The target is a phage-related protein from Pasteurellaceae.

Target sequence: MKELFNFKVQWGMQLDFKPKVDVIKFGDGYEQRRVESINSIPLSTTATIRYHKTRERNMIGSLDSFLMRHGGYKSFEWIPPGESKRILIVCSEWSKIDNGPYVEYSLQFRQVFN

Starting binder sequence: SPRKKAKDRFMEVLMDALDKAQEQGEAGFAGMPNRLRLLAEFKEEVQAEFRRLFREFMEELETAEDPDELIRRYGRRVKAAVARLLERFLQ

Here is the predicted structure of the unmutated complex.
Amino acid sequence: MKELFNFKVQWGMQLDFKPKVDVIKFGDGYEQRRVESINSIPLSTTATIRYHKTRERNMIGSLDSFLMRHGGYKSFEWIPPGESKRILIVCSEWSKIDNGPYVEYSLQFRQVFN
Amino acid sequence: SPRKKAKDRFMEVLMDALDKAQEQGEAGFAGMPNRLRLLAEFKEEVQAEFRRLFREFMEELETAEDPDELIRRYGRRVKAAVARLLERFLQ
Repeated sequence: MKELFNFKVQWGMQLDFKPKVDVIKFGDGYEQRRVESINSIPLSTTATIRYHKTRERNMIGSLDSFLMRHGGYKSFEWIPPGESKRILIVCSEWSKIDNGPYVEYSLQFRQVFN
Repeated sequence: SPRKKAKDRFMEVLMDALDKAQEQGEAGFAGMPNRLRLLAEFKEEVQAEFRRLFREFMEELETAEDPDELIRRYGRRVKAAVARLLERFLQ
């Protein structure tokens, strides 16, 4: 049974001029592209999530744990913003940027099919 | 440091406003056939304006006598900018 990605995707904005960047990769990089609304075309997108370092520390822990236990190869379910159906996603690469009082995640989502 | 604290506080103002702008755009463009394009364009304009305001804030902060007043003044500019951009996109 696949886990559901329950973390809210947000607009990001990097403002720090000297970010400390942790990039986690498990495979090749890929292009970003918009969904063409055809079911046979896999979605490929960047999901952004921002958490306050102190007020949302538990969410940082939860997201880190989720990404690590999926290891860049295990798929999970996700309902894209504004959609009602679950799709299967693999997150093969993500980065964490220290952005002042926040940590900002950039997650490379790629749709997969059973 | 006092400057780092003021920077962090203004970043919190900006990020709160960014979250609200996202909510307002998602609600405002709901049901439109081109909503994804409108959201993307609105997002880019909000982000560009916020980066500009952040740069200006940091420059003024270098000589500011009252950082709290500076944060309040720029906070009002941030809110006004979102309102103007949203109004433009909803025409």

All structures and outcomes here come from computational predictions of the binding interface, and none has been measured.

The double substitution D8Y/Q47I is predicted to make the binder stickier toward the target. In the binder's first helix, D8 rests against target P101, and the larger tyrosine also reaches G100. In the second helix, Q47 gives up a hydrogen bond to the backbone of target G12, while isoleucine packs against target M13. Added nonpolar contact probably explains the gain, though neither substitution can be credited alone. This mutant becomes the incumbent, the design on which further substitutions are made.

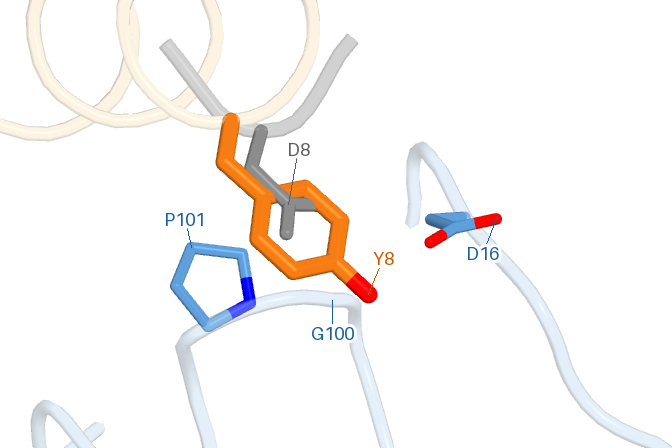
D8Y beside target D16, G100 and P101, with the old side chain gray, the new one orange and target residues blue. Throughout, dashed lines are the polar contacts of just the one model drawn; some don't hold up in repeat predictions, and the text doesn't count them.

Introducing E12W/L18W/R51N sharply decreases predicted affinity, and the mutant has no reliable bound model. In the incumbent, E12 forms a hydrogen bond to target H52 and a salt bridge to target R55, while L18 lies against target W11 and M13. Tryptophan cannot supply the charge of the former and may be too bulky to replace the latter. Binder R51 only grazes the target in this design.

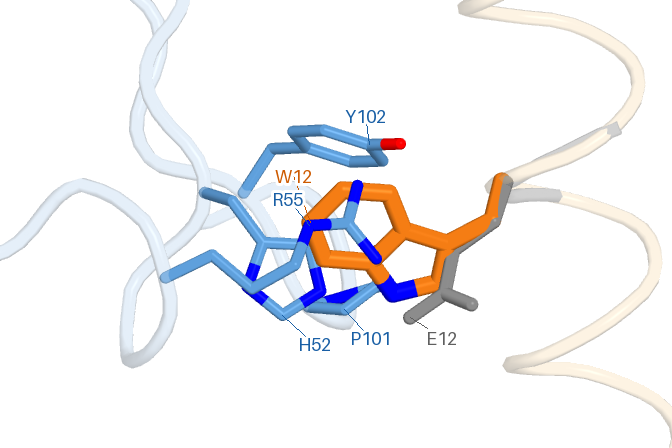
E12W overlaid on the earlier pose, with target H52, R55 and Y102.

With E12S, the binder is expected to hold the target more loosely than the incumbent does. Short, uncharged serine loses the bonds to target H52 and R55 and scarcely reaches H52 or Y102. Because it is the only substitution, the result suggests that glutamate's reach and charge are useful here. The incumbent stays.

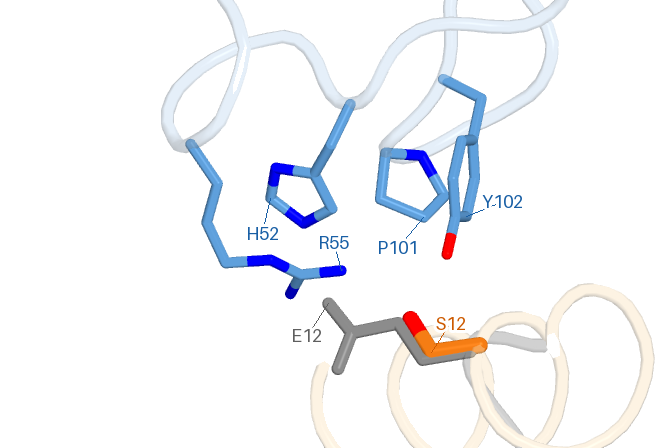
E12S with target H52, R55 and Y102.

M11K/Q22Y/L39K renders the binder far less sticky in the prediction, which finds no convincing pose. Binder M11 normally nestles among target L15, N99, G100 and P101, where a lysine charge may be costly to bury. Tyrosine is unlikely to reproduce the hydrogen bond from Q22 to the backbone of target W11, and L39K puts another charge beside that tryptophan. The mutant is discarded.

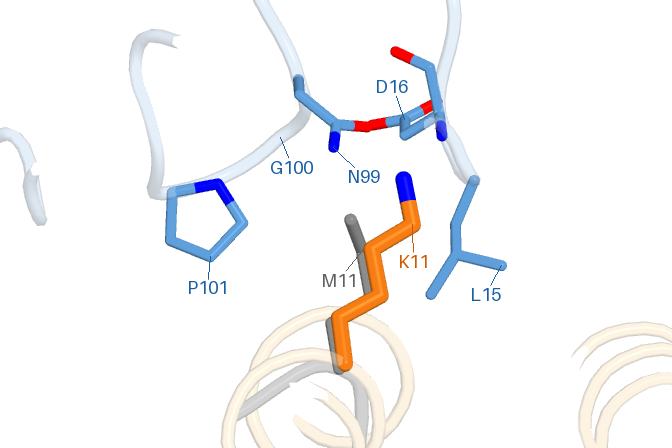
M11K superimposed on the earlier pose, among target L15, N99, G100 and P101.

Introducing E12N/L18Y/R51S greatly lowers computed affinity and leaves the binding mode uncertain. Asparagine cannot keep the salt bridge from binder E12 to target R55, and tyrosine brings a large ring to the place where L18 meets target W11 and M13. Either could be responsible, and a contribution from R51S cannot be excluded.

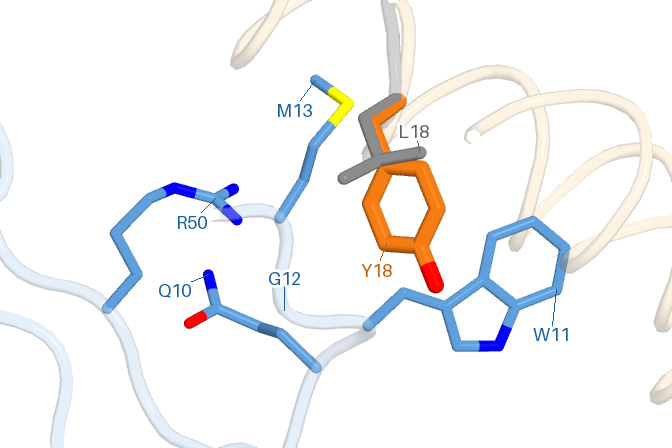
L18Y placed in the earlier pose, near target W11, M13 and R50.

After M15F, the binder is predicted to grip more tightly than the incumbent. Phenylalanine keeps methionine's contacts with target M13, L15, R50 and Y102, and in this model also touches N99, although binder L14 loses contact with target L15. A broad, rigid ring appears to fill this largely nonpolar site better than a flexible chain does. M15F is carried forward.

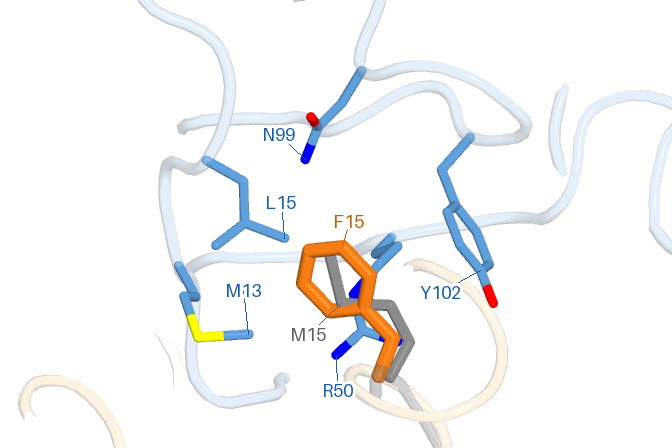
M15F among target M13, L15, R50, N99 and Y102.

D19N/E26I/L39Q makes the binder stickier in the model. At binder position 19, a salt bridge to target R50 becomes a hydrogen bond, with added packing against target Q10. E26 only brushes target K8, whereas isoleucine settles against the target loop at P81 and G82. These additions seem to outweigh the loosened contact between binder position 39 and target W11. All three substitutions enter the incumbent.

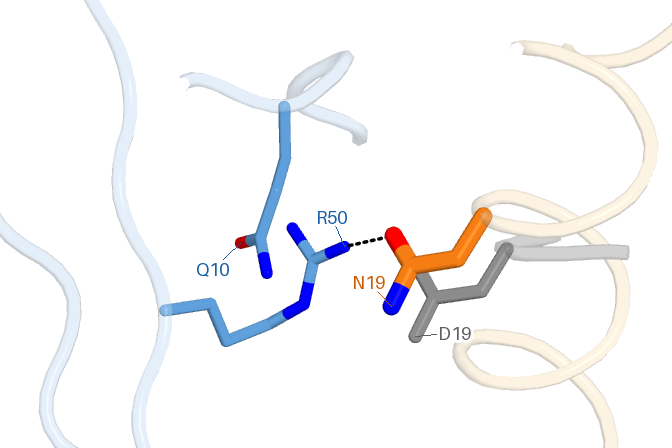
D19N with target Q10 and R50.

Introducing F15L/L18A/R35M causes a large fall in predicted affinity, and no dependable complex emerges. The first two substitutions shrink side chains that flank target M13, probably leaving gaps in the center of the interface. The third removes the salt bridge that binder R35 makes with target E83 in the incumbent.

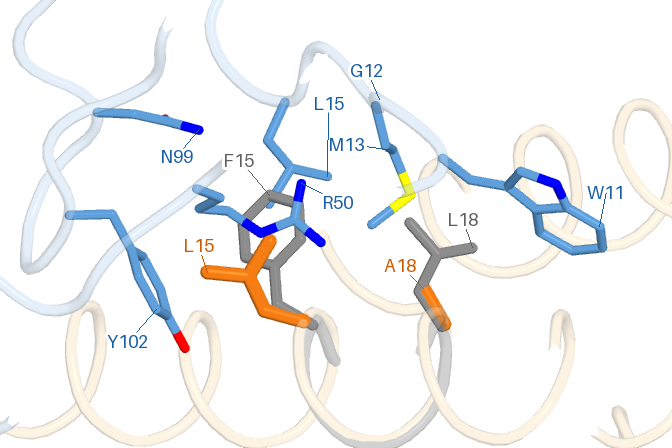
F15L and L18A overlaid on the earlier pose, with target W11, M13, L15 and Y102.

With Y8T/N19Q/R51I, the modelled hold is much looser than the incumbent's. Threonine keeps contact with target P101 but not G100. Glutamine, one carbon longer than asparagine, loses the hydrogen bond to target R50. Binder R51 bonds to the backbone of target Q14 in the current incumbent, and isoleucine exchanges this for packing on target M13, apparently too little to offset the combined losses.

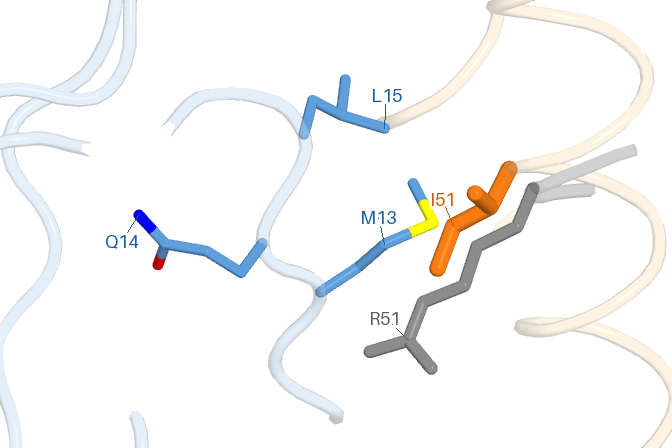
R51I beside target M13, Q14 and L15.

N19D/I26V/R51M is predicted to leave the binder far less sticky. Aspartate restores the salt bridge to target R50, but the contact with Q10 goes. Valine no longer reaches target P81 and G82, and methionine trades the bond to target Q14 for contact with M13. Recovering a salt bridge evidently does not guarantee a better interface, and the incumbent stands.

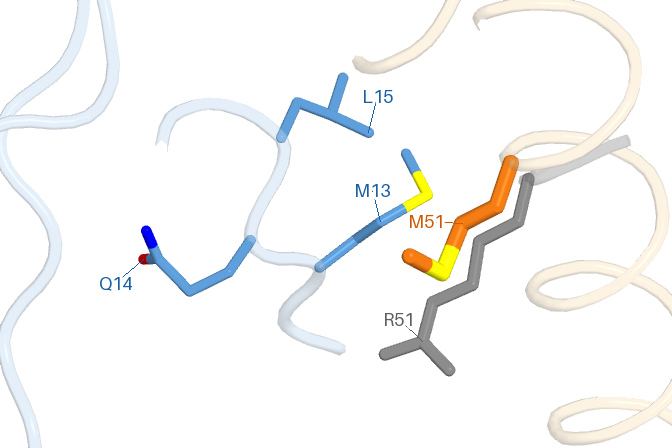
R51M beside target M13, Q14 and L15.

Introducing F50V/R51I/F54P into the second helix steeply reduces expected affinity. Valine still touches target M13, but with less surface than phenylalanine offers, and isoleucine loses the backbone bond to target Q14. Position 54 moves from target L15 to F17, which binder K7, F10 and M11 now also touch. Proline tends to disrupt helices, so these new contacts may reflect a distorted fit.

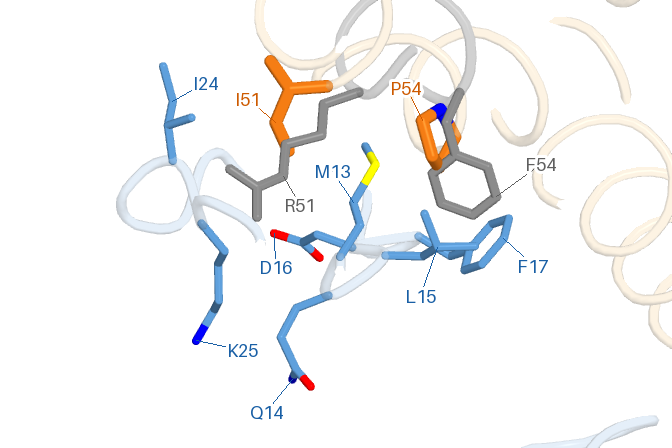
R51I and F54P with target M13, Q14, L15 and F17, the old binder laid onto the new pose.

After K7R/L18I, the binder is computed to hold on far more loosely than the incumbent. Binder K7 has no lasting target contact, and arginine merely skims target D16. Isoleucine touches target W11 and M13, just as leucine does. The contacts do not explain so large a loss from such conservative substitutions.

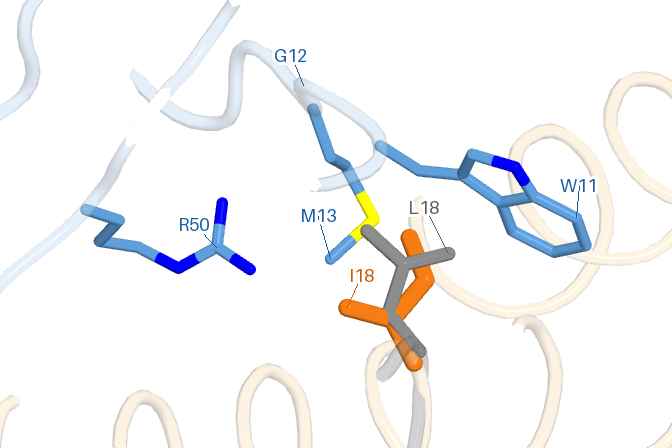
L18I with target W11, G12, M13 and R50.

D16L/Q22V/I26Q renders the binder much less sticky by prediction, with no trustworthy pose. Valine cannot make the hydrogen bonds that binder Q22 forms with the backbone of target V9 and W11. Glutamine puts a polar group where I26 packs on target P81 and G82. Binder D16 hardly touches target Y102, which makes its replacement a less obvious cause.

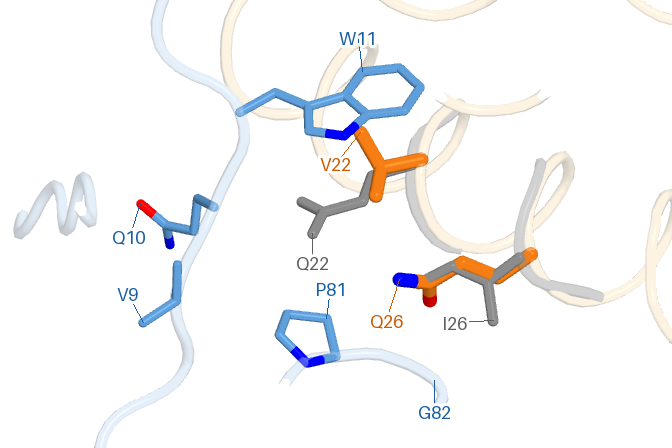
Q22V and I26Q superimposed on the earlier pose, with target V9, W11, P81 and G82.

Introducing E23Q/F50K greatly decreases modelled affinity, and the binder cannot be placed with confidence. Neutralizing E23 removes its salt bridge with target K8. Lysine replaces the F50 ring that lies on target M13, so it probably brings charge into a nonpolar patch. The two effects cannot be separated.

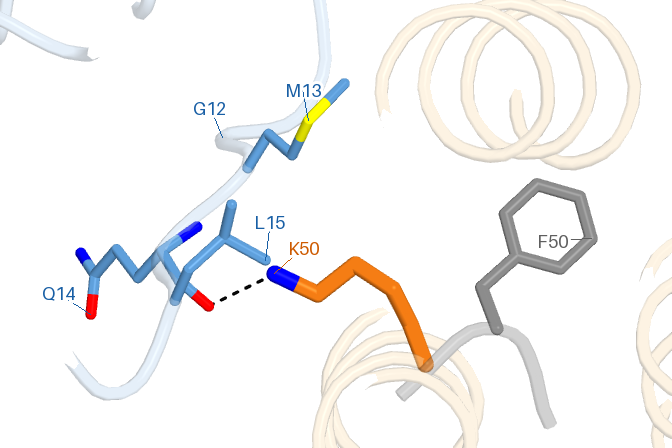
F50K near target G12, M13, Q14 and L15.

With F15E/K43M, the predicted grip is far weaker than the incumbent's, and the pose is unresolved. Although target R50 borders binder F15, so do target M13, L15 and Y102, and a carboxylate probably suits these neighbors less well than methionine or phenylalanine. K43M alters a side chain that packs on target W11, with unknown effect of its own.

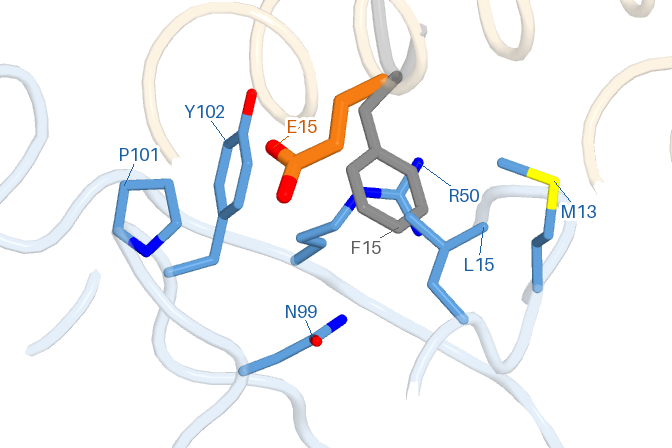
F15E placed in the earlier pose, among target M13, L15, R50 and Y102.

A21I/K43I/R51E is expected to make the binder far less sticky. Both isoleucines pack on target W11, a firmer contact than A21 makes, but glutamate loses the bond from R51 to the backbone of target Q14. The salt bridges from binder E12 to target R55 and from binder R35 to target E83 also disappear, as does the contact of I26 with target P81. Such scattered losses suggest that the whole binder has shifted.

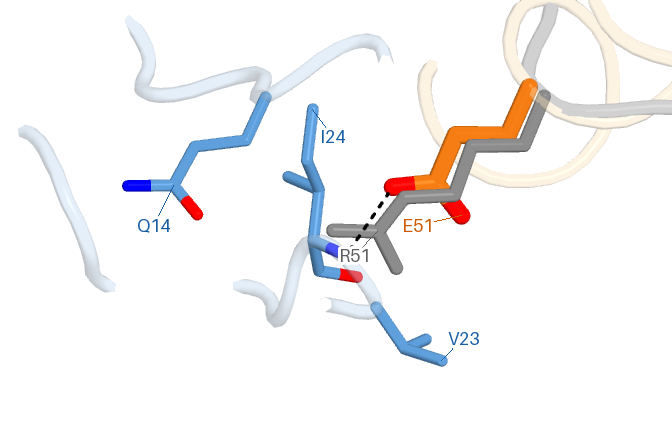
R51E near target Q14, V23 and I24, the old binder laid onto the new pose.

Introducing L14T/K43A/F54Q markedly lowers predicted affinity, a large loss against the incumbent. Threonine gives up the packing of binder L14 on target L15, while alanine still touches target W11. Glutamine remains against target L15 and adds a hydrogen bond to the backbone of target D16, and binder K7 and M11 reach target F17. These gains apparently fail to compensate for the loss of nonpolar bulk.

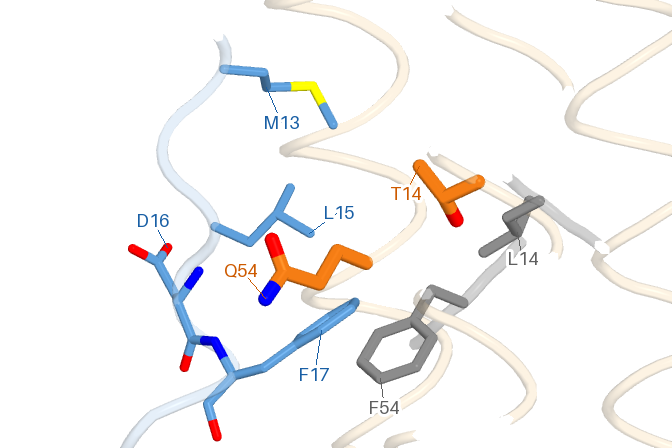
F54Q and L14T with target M13, L15, D16 and F17.

The best design overall carries D8Y/M15F/D19N/E26I/L39Q/Q47I. It is predicted to bind far better than the starting design, with a confidently modelled interface.

Final binder sequence: SPRKKAKYRFMEVLFDALNKAQEQGIAGFAGMPNRLRLQAEFKEEVIAEFRRLFREFMEELETAEDPDELIRRYGRRVKAAVARLLERFLQ

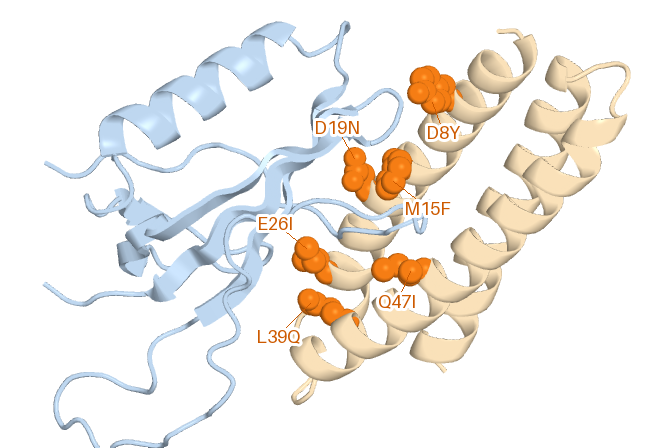
The final complex, with the target pale blue, the binder pale orange and side chains that differ from the start as orange spheres.

The predictions favor a binder that covers target W11, M13 and L15 with well-fitted nonpolar side chains. Binder M11, L14, F15 and L18 supply these from the first helix, and F42, the stem of K43, I47, F50 and F54 from the second. At position 15, phenylalanine is preferred to methionine. At the edges, the favored design places a tyrosine at position 8 against target G100 and P101 and an isoleucine at position 26 against target P81 and G82.

Around this core, the models favor polar side chains of suitable length. Binder E12 engages target H52 and R55, N19 bonds to target R50, and Q22 and R51 bond to the target backbone. Binder E23 and R35 pair with target K8 and E83, respectively.

The predictions argue against shortening and neutralizing E12. Less certainly, because the substitutions come in groups, they also disfavor charges at binder positions 11, 15 and 50, shrinking the core side chains, proline in the second helix, and replacing L18, Q22 or R51.